# Fitting a minibinder to the strand edge and helix of a DUF4251 protein

A proline in the loop between a strand and a short helix is the landmark of this site on a DUF4251 domain-containing protein from Spirosoma. The partner is a 69-residue minibinder.

Target sequence: MKYYITLLRMIGFCLLVSNSMAQNTIEETIATLNELNNVQVFADHKLITDWSGVRRDIKLRDFSVAFDTTASSAKEYDSDLIISQAKVTLFRYKKYTAFTIWQRGGPEPMNLFYTMAQPGDRYELELTLVAQRKTGEQVSLKNKLIYNLPLD

Starting binder: MEPIIAIFYRKNGESYVQIKDDGNILEILLTATDEDDAFEEAQEIALEYAKEQGKSLEFKDAGIIIADQ

The two are predicted to dock like this:
């Protein structure tokens, strides 16, 4: 009885310490990456400086995201961020007309959007990101990048 | 290769087609106001998408879906 109780307490303590350390890592990662204003988005390996210049039929797999080389987060993380998911919504006026939820590695949906889109429409592009620590750990980010692509 | 699954349905007075393709989801608000015309519109969109992807199509009619009831 006595030894079983002592062992159970030691096992419980180790589990609590492990869970606390993992929780702290996640919270620290989230706080560090809340400054996603310092990222650059690329289409076909070209930095996007004007979203109206992006092709209407751009493939989602041809977007990439990286920290600005001067960003403080680039010190702990690989500068390249992984787009794990993209949601594209086609808006006409203020009304949603279509959307897709694309998973990285999945089939490309944008030709359908290209055929449906009309002048005056816009895409809303929502990117879900994964960061990789220089130590190799991948971390899913809570904050998403949201951009508007006018189609005129 | 798995088939593309397209589901036609109506909700809140609107007509939709949802397309499921290898873990991706697409949803399109159809423009036709007549139900039979909307059903045809959905089939045309789903067939064109399936043709582009080089995949077979399973098309389903789920009827009227009542959300938040």
């Amino acid at each position: 009885m006595k030894y079983y109780i002592t062992l159970l307490r030691m096992i419980g303590f180790c589990l609590l310490v492990s869970n606390s350390m993992a929780q702290n890592t996640i919270e620290e990662t989230i706080a560090t990456l809340n400054e996603l204003n310092n990222v650059q988005v690329f289409a076909d390996h070209k930095l996007i400086t004007d979203w109206s210049g992006v092709r209407r039929d751009i493939k989602l797999r041809d977007f990439s995201v990286a920290f600005d080389t001067t960003a403080s987060s680039a010190k702990e993380y690989d500068s390249d961020l992984i787009i794990s998911q993209a949601k594209v919504t086609l808006f006409r006026y203020k009304k949603y007309t279509a959307f897709t939820i694309w998973q990285r590695g999945g089939p490309e949906p944008m030709n359908l959007f290209y055929t449906m889109a009309q002048p005056g429409d816009r895409y809303e592009l929502e990117l879900t990101l994964v960061a990789q620590r220089k130590t190799g750990e991948q971390v899913s980010l809570k904050n998403k990048l949201i951009y508007n692509l006018p189609l005129d | 290769m798995e088939p593309i699954i397209a589901i036609f349905y109506r909700k809140n007075g609107e007509s939709y087609v949802q397309i499921k393709d290898d873990g991706n989801i697409l949803e399109i608000l159809l423009t036709a106001t007549d139900e039979d015309d909307a059903f045809e519109e959905a089939q045309e969109i789903a067939l064109e998408y399936a043709k582009e992807q080089g995949k077979s199509l399973e098309f389903k009619d789920a009827g009227i879906i009542i959300a938040d009831q």

That proline is target P107, and binder D21, D22 and N24 gather around it. The binder's third strand pairs with target T97 to I101, while its first helix lies against target N111 and L112. All structures and binding effects here are computed, and only experiments could confirm them.

Each mutant is built on, and compared with, the baseline, meaning the best design so far. Swaps are always in the binder, and any residue numbered above 69 belongs to the target.

## Mutant 1: I28A and E48K

Binder I28, on the third strand, rests against target A98 and M116, while E48 in the first helix grazes T115. Swapping both is predicted to be harmless but no help, so the baseline stays. A28 hardly reaches the target, whereas K48 lies against L112 and T115, and binder L26 picks up L112 and F113. These gains may offset the lost isoleucine packing.

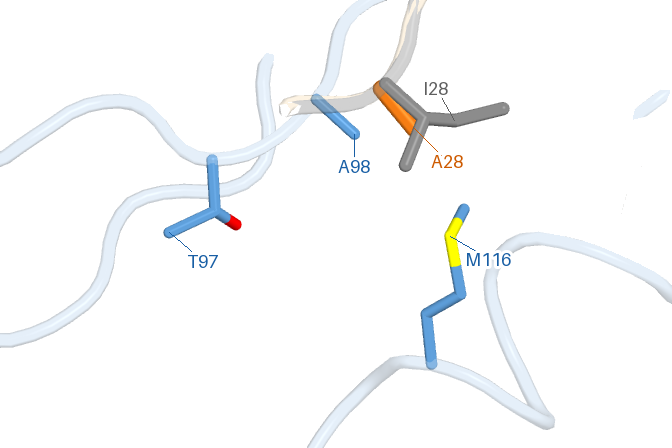
I28A near target T97, A98 and M116, with the old side chain gray, the new one orange and target residues blue. Here and below, any dashes link polar atoms that lie close in one sampled model; a bond that most other predictions lack is treated as absent in the text.

## Mutant 2: E14L and K55Q

Binder E14, on the second strand, has no lasting target contact, and loop residue K55 only brushes P107. The pair is computed to be unfavorable and is dropped. Neither new side chain holds on to the target, so the contacts offer little explanation.

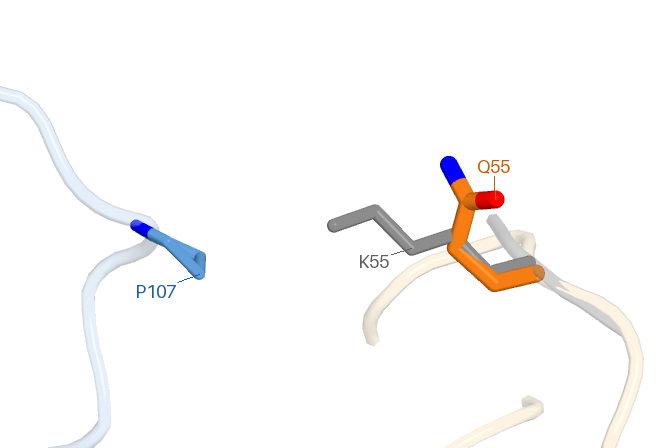
K55Q beside target P107.

## Mutant 3: D22G and Q53K

Binder loop residue D22 sits against target P107, and Q53 in the helix hydrogen-bonds to the E108 backbone. These swaps are predicted to destabilize the complex severely and are discarded. The binder can no longer be placed reliably, so there are no new contacts to read. Glycine may loosen the loop, or lysine may be a poor substitute for the glutamine amide.

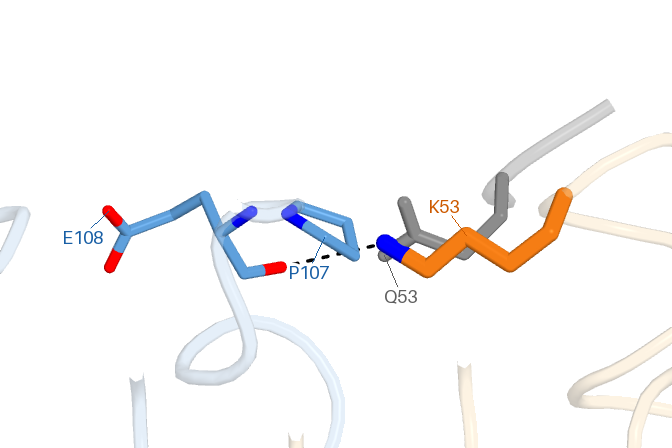
Q53K with target P107 and E108.

## Mutant 4: G23H and N24S

Binder G23, in the loop, skims target Q103. N24 begins the third strand, touching W102 and P107 and hydrogen-bonding to the Q103 and P107 backbones. This mutant is predicted to diminish binding and is not kept.

H23 now leans on Q103, but S24 retains only the Q103 bond, and the contacts of binder D22 with P107 and Y49 with L112 disappear. A looser hold around the proline is a plausible cause.

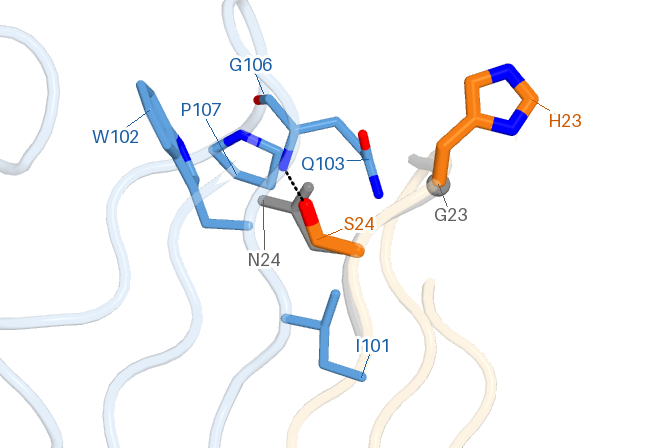
G23H and N24S among target W102, Q103 and P107.

## Mutant 5: D22E and N24T

Binder D22, against target P107, grows by a methylene, and N24, which spans W102, Q103 and P107, becomes beta-branched. Together the swaps are predicted to boost binding greatly, and both enter the baseline.

E22 stays on P107. T24 gives up W102 and Q103, keeps the bond to the P107 backbone and reaches P109, while binder L26 gains F113. Threonine offers a hydroxyl for the backbone and a methyl for a proline ring, which probably suits this corner, though its share cannot be separated from that of E22.

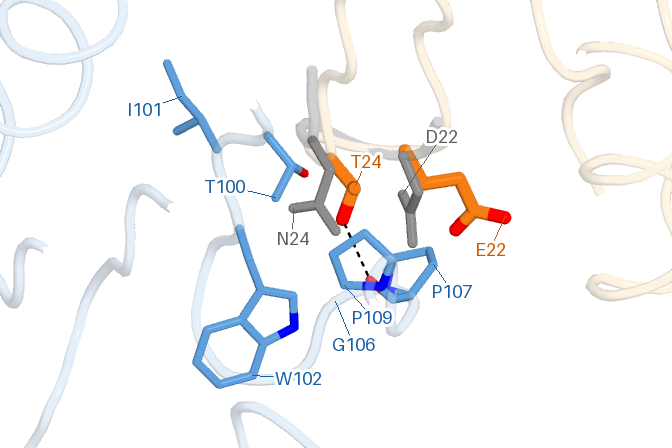
D22E and N24T with target W102, P107 and P109.

## Mutant 6: L29H and I64V

Binder L29, on the third strand, touches target T97 and pairs with its backbone, while loop residue I64 has no steady partner. The computed effect is neutral, and neither swap is adopted. H29 makes the same contacts as leucine, as one might expect where the hydrogen bonding belongs to the main chain.

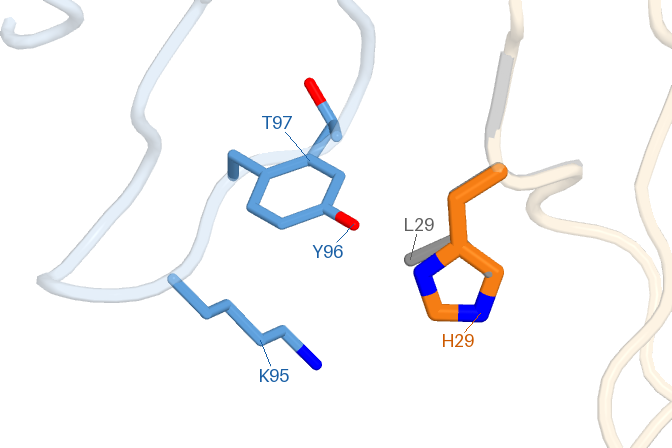
L29H alongside target K95, Y96 and T97.

## Mutant 7: E48F and Q53Y

In the binder helix, E48 lightly touches target L112 and T115, and Q53 bonds to the E108 backbone. Making both aromatic is predicted to be very harmful, and the baseline stands.

The contacts do not explain the loss. F48 settles on L112 and T115, Y53 keeps the backbone bond and lies against E108, and binder L26 gains L112. A fuller interface evidently need not be a more favorable one.

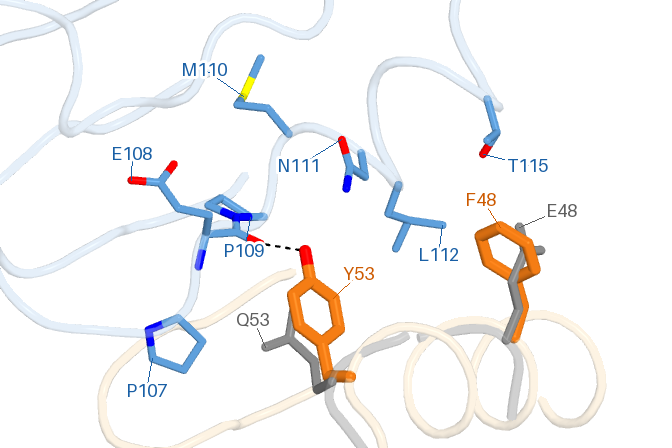
E48F and Q53Y facing target E108, L112 and T115.

## Mutant 8: E22L and E48T

Binder E22 rests on target P107, and E48 sits at the fringe of L112 and T115. Predicted binding is essentially unchanged, so both glutamates stay. L22 still meets the proline, and T48 only grazes L112. This suggests that position 22 can do its job without a negative charge.

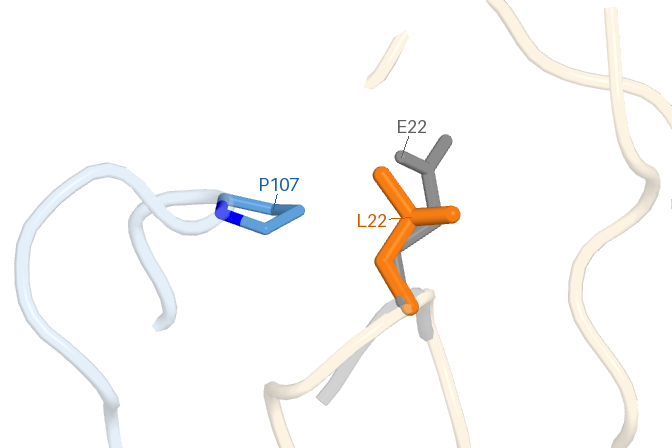
E22L next to target P107.

## Mutant 9: E22L and E52Y

The same loop swap beside target P107 now comes with a change at binder E52, a helix residue that touches and hydrogen-bonds to N111. The combination is predicted to be harmless, with no gain to carry forward. Y52 loses the hydrogen bond but spreads over N111, L112 and T115, and binder E48 closes on L112 and T115. Added packing may roughly repay the missing polar contact.

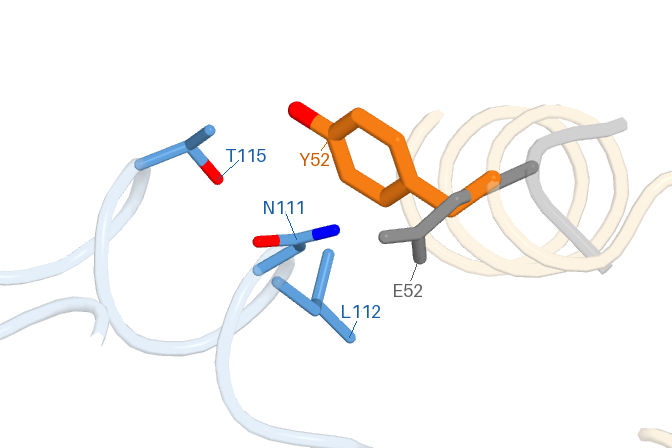
E52Y with target N111, L112 and T115.

## Mutant 10: L29F and E48D

Binder L29 pairs with and lies against target T97, while E48 just reaches L112 and T115. This mutant is computed to be about level with the baseline, which is retained. F29 preserves the strand pairing and adds K95, but D48 falls out of steady contact and binder E27 loses a hydrogen bond to Y96. Small gains and losses may cancel.

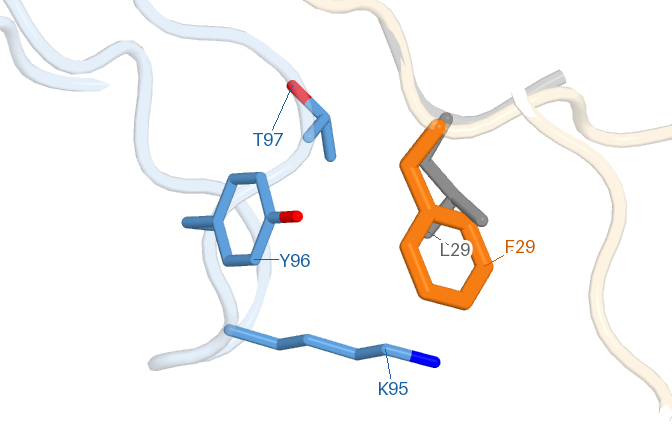
L29F beside target K95, Y96 and T97.

## Mutant 11: T24W and L26N

On the binder's third strand, T24 bonds to the target P107 backbone and touches P109, and L26 lies against P109 and F113. The swaps are computed to be highly unfavorable and are rejected. No trustworthy bound arrangement emerges. Tryptophan may be too large for the threonine's space, and asparagine would bring a polar amide to a nonpolar patch; either could be responsible.

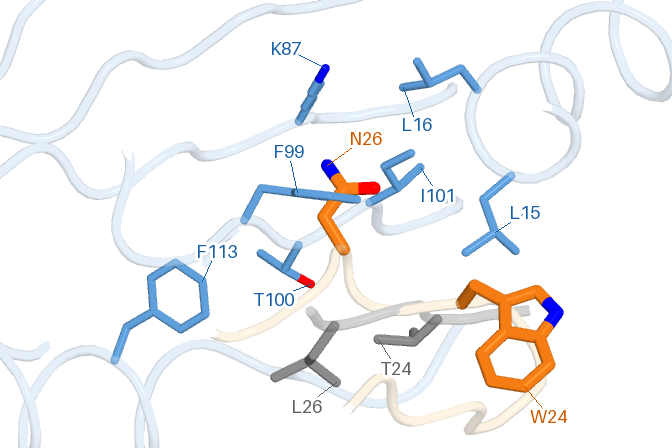
T24W and L26N with target residues including F99, T100, I101 and F113.

## Mutant 12: I25V and I66P

Binder I25 uses its backbone to hydrogen-bond with target T100 and I101, while loop residue I66 makes no persistent contact. No real change in binding is predicted, and the baseline holds. V25 keeps the same bonds, probably because valine, also beta-branched, is just as comfortable in a strand.

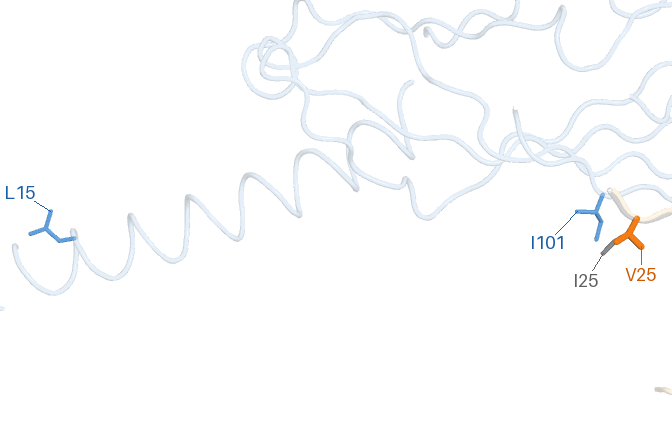
I25V near target L15 and I101.

## Mutant 13: D21Q and Y49W

Binder D21, on the second strand, touches target P107, and Y49 in the helix rests on L112. The mutant is predicted to destabilize the complex and is set aside.

Q21 stays on P107, and W49 covers P107, P109 and L112. However, binder E22 leaves P107, and T24 trades its P109 contact and P107 backbone bond for packing with W102 and P107 and a bond to the Q103 backbone. The larger indole may be displacing the threonine from a better position.

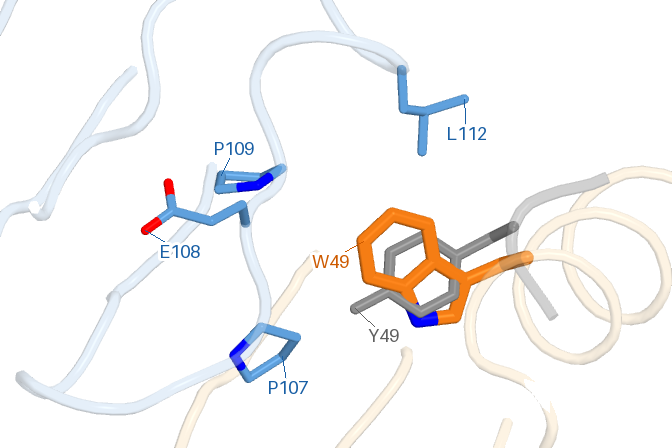
Y49W with target P107, E108, P109 and L112.

## Mutant 14: E48F and E52D

Along the binder helix, E48 makes only glancing contact with target L112 and T115, and E52 touches and hydrogen-bonds to N111. This pair is predicted to be helpful, and both swaps join the baseline.

F48 lies against L112 and T115, while the shorter D52 preserves the interactions with N111. Covering nonpolar surface without giving up the hydrogen bond is a likely benefit, although neither swap is tested alone. Since mutant 7 also carries F48, suspicion there shifts toward Q53Y.

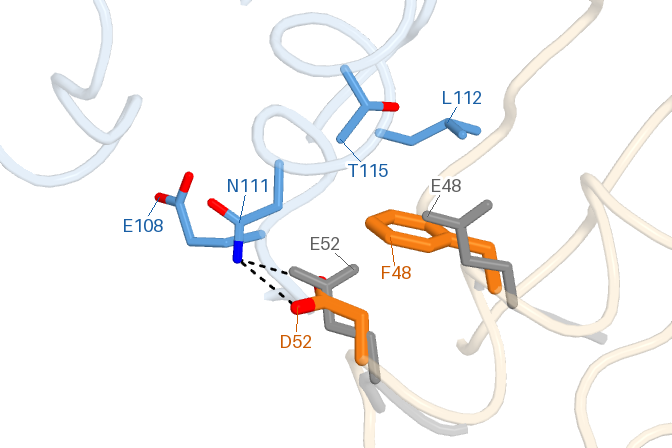
E48F and E52D facing target N111, L112 and T115.

## Mutant 15: D21F and I25V

Binder D21 borders target P107, and the I25 backbone bonds to T100 and I101. These swaps are predicted to diminish binding sharply, and neither is kept. F21 and V25 maintain those contacts, but binder T24 and L26 both lose P109. Because I25V is tolerated in mutant 12, the bulky ring at 21 is the likelier cause, perhaps by shifting how the binder sits on the target loop.

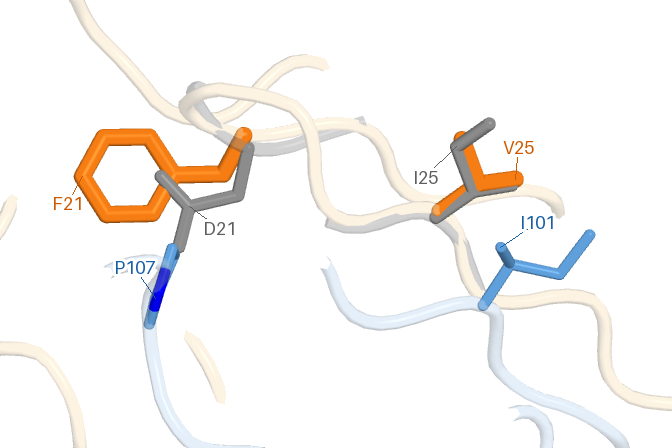
D21F and I25V with target I101 and P107.

## Mutant 16: I28V and Y49F

Binder I28, against target A98 and M116, loses a carbon, and Y49, against L112, loses its hydroxyl. The result is computed to be unfavorable, leaving the baseline in place.

Both new residues keep their partners, and binder F48 and Q53 gain contact with N111 and P107, respectively. Yet T24 loses P109 and its bond to the P107 backbone. The same loss accompanies Y49W, so it may again account for the cost.

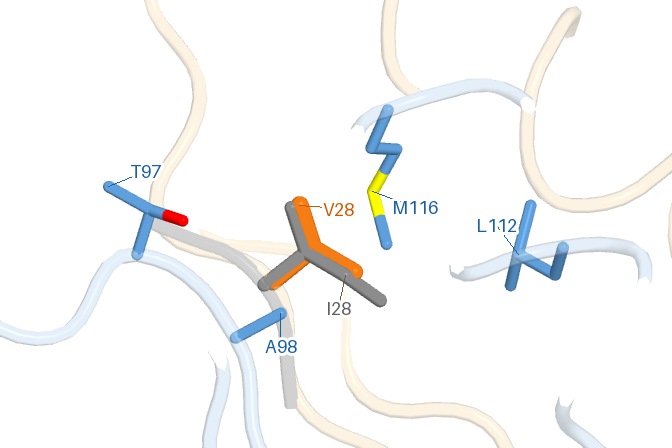
I28V among target T97, A98, L112 and M116.

## Mutant 17: I25V and I28V

Both swaps trim the binder's third strand, where I25 bonds to target T100 and I101 and I28 meets A98 and M116. They are predicted to be harmless, though without a benefit that would change the baseline. The valines reproduce the isoleucine contacts. That points to Y49F as the probable liability in mutant 16, even though no target hydrogen bond is seen for the tyrosine hydroxyl.

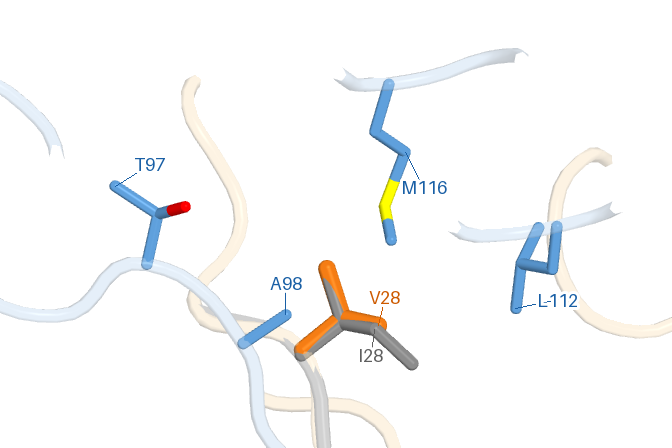
I28V with target T97, A98, L112 and M116.

## Mutant 18: L26A and D52E

Binder L26 nestles among target T100, P109 and F113, and D52 touches and bonds to N111. The mutant is predicted to be strongly harmful and is discarded.

A26 reaches only T100, and E52 keeps only the hydrogen bond. Elsewhere, binder I25 loses its bond to T100, I45 leaves L112 and F48 leaves T115. Glutamate at 52 serves in earlier baselines, so the missing leucine probably matters more, with its removal unsettling both strand and helix.

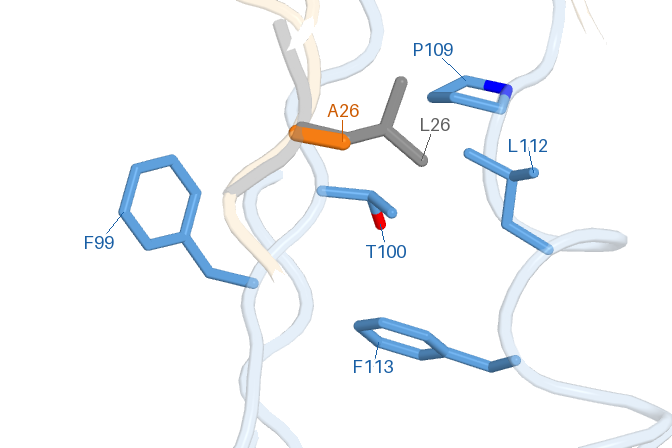
L26A amid target T100, P109, L112 and F113.

## Mutant 19: F48L and Y49Q

These neighboring rings in the binder helix both lie on target L112, and F48 also covers T115. Replacing them is predicted to destabilize the complex, so both remain. L48 holds L112 but misses T115, and Q49 merely skims E108, P109 and L112. Thinner coverage of the target helix is the likely reason.

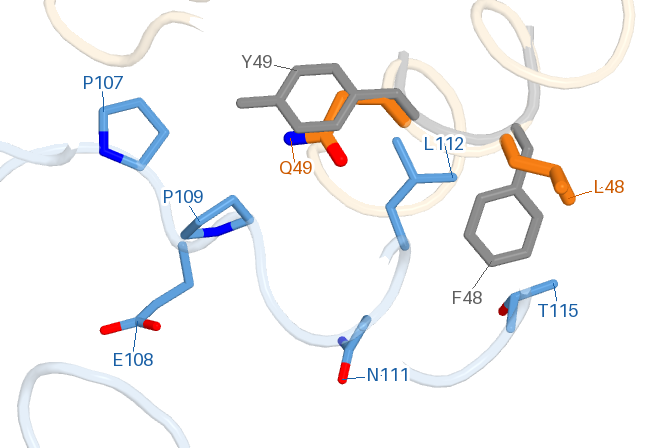
F48L and Y49Q near target E108, P109, L112 and T115.

## The design with D22E, N24T, E48F and E52D

The best design overall is mutant 14, which includes the swaps of mutant 5. It is computed to be far more favorable than the starting binder, and its interface is modelled with confidence.

Final binder: MEPIIAIFYRKNGESYVQIKDEGTILEILLTATDEDDAFEEAQEIALFYAKDQGKSLEFKDAGIIIADQ

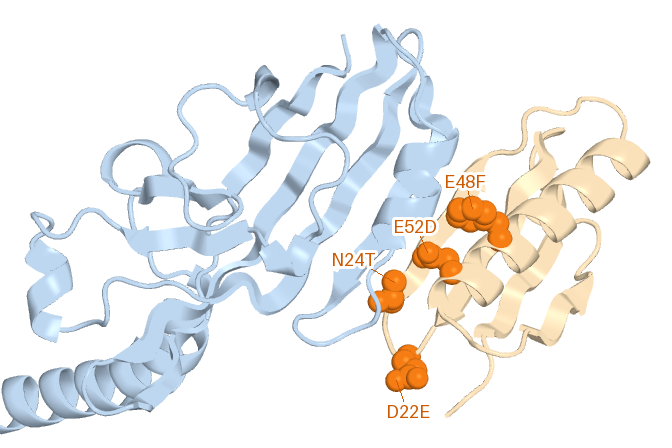
The whole final complex, with the target pale blue, the binder pale orange and the side chains changed by D22E, N24T, E48F and E52D as orange spheres.

## What this target wants from a binder

The predictions favor a binder strand whose backbone at positions 25, 27 and 29 pairs with target I101, F99 and T97. There is some freedom in the side chains here: valine is tolerated at 25 and 28, and histidine or phenylalanine at 29. Position 26 appears to need a substantial nonpolar residue such as leucine to reach target P109 and F113, since mutants carrying alanine or asparagine there fare much worse.

Around target P107, the favored binder has a compact aspartate at 21, glutamate or leucine at 22, and a threonine at 24 that bonds to the loop backbone while touching P109. Along the target helix, the predictions prefer I45, F48 and Y49 over L112, with F48 extending to T115, a short hydrogen-bonding D52 for N111, and Q53 for the E108 backbone.

They argue against large rings at 21 or 24, glycine at 22, serine at 24 beside histidine at 23, and the replacements tried for Y49 and Q53. Because every swap is tested with a partner, each of these preferences is an inference. The recurring warning is that added contacts do not rescue predicted binding in mutants where binder T24 slips off target P109.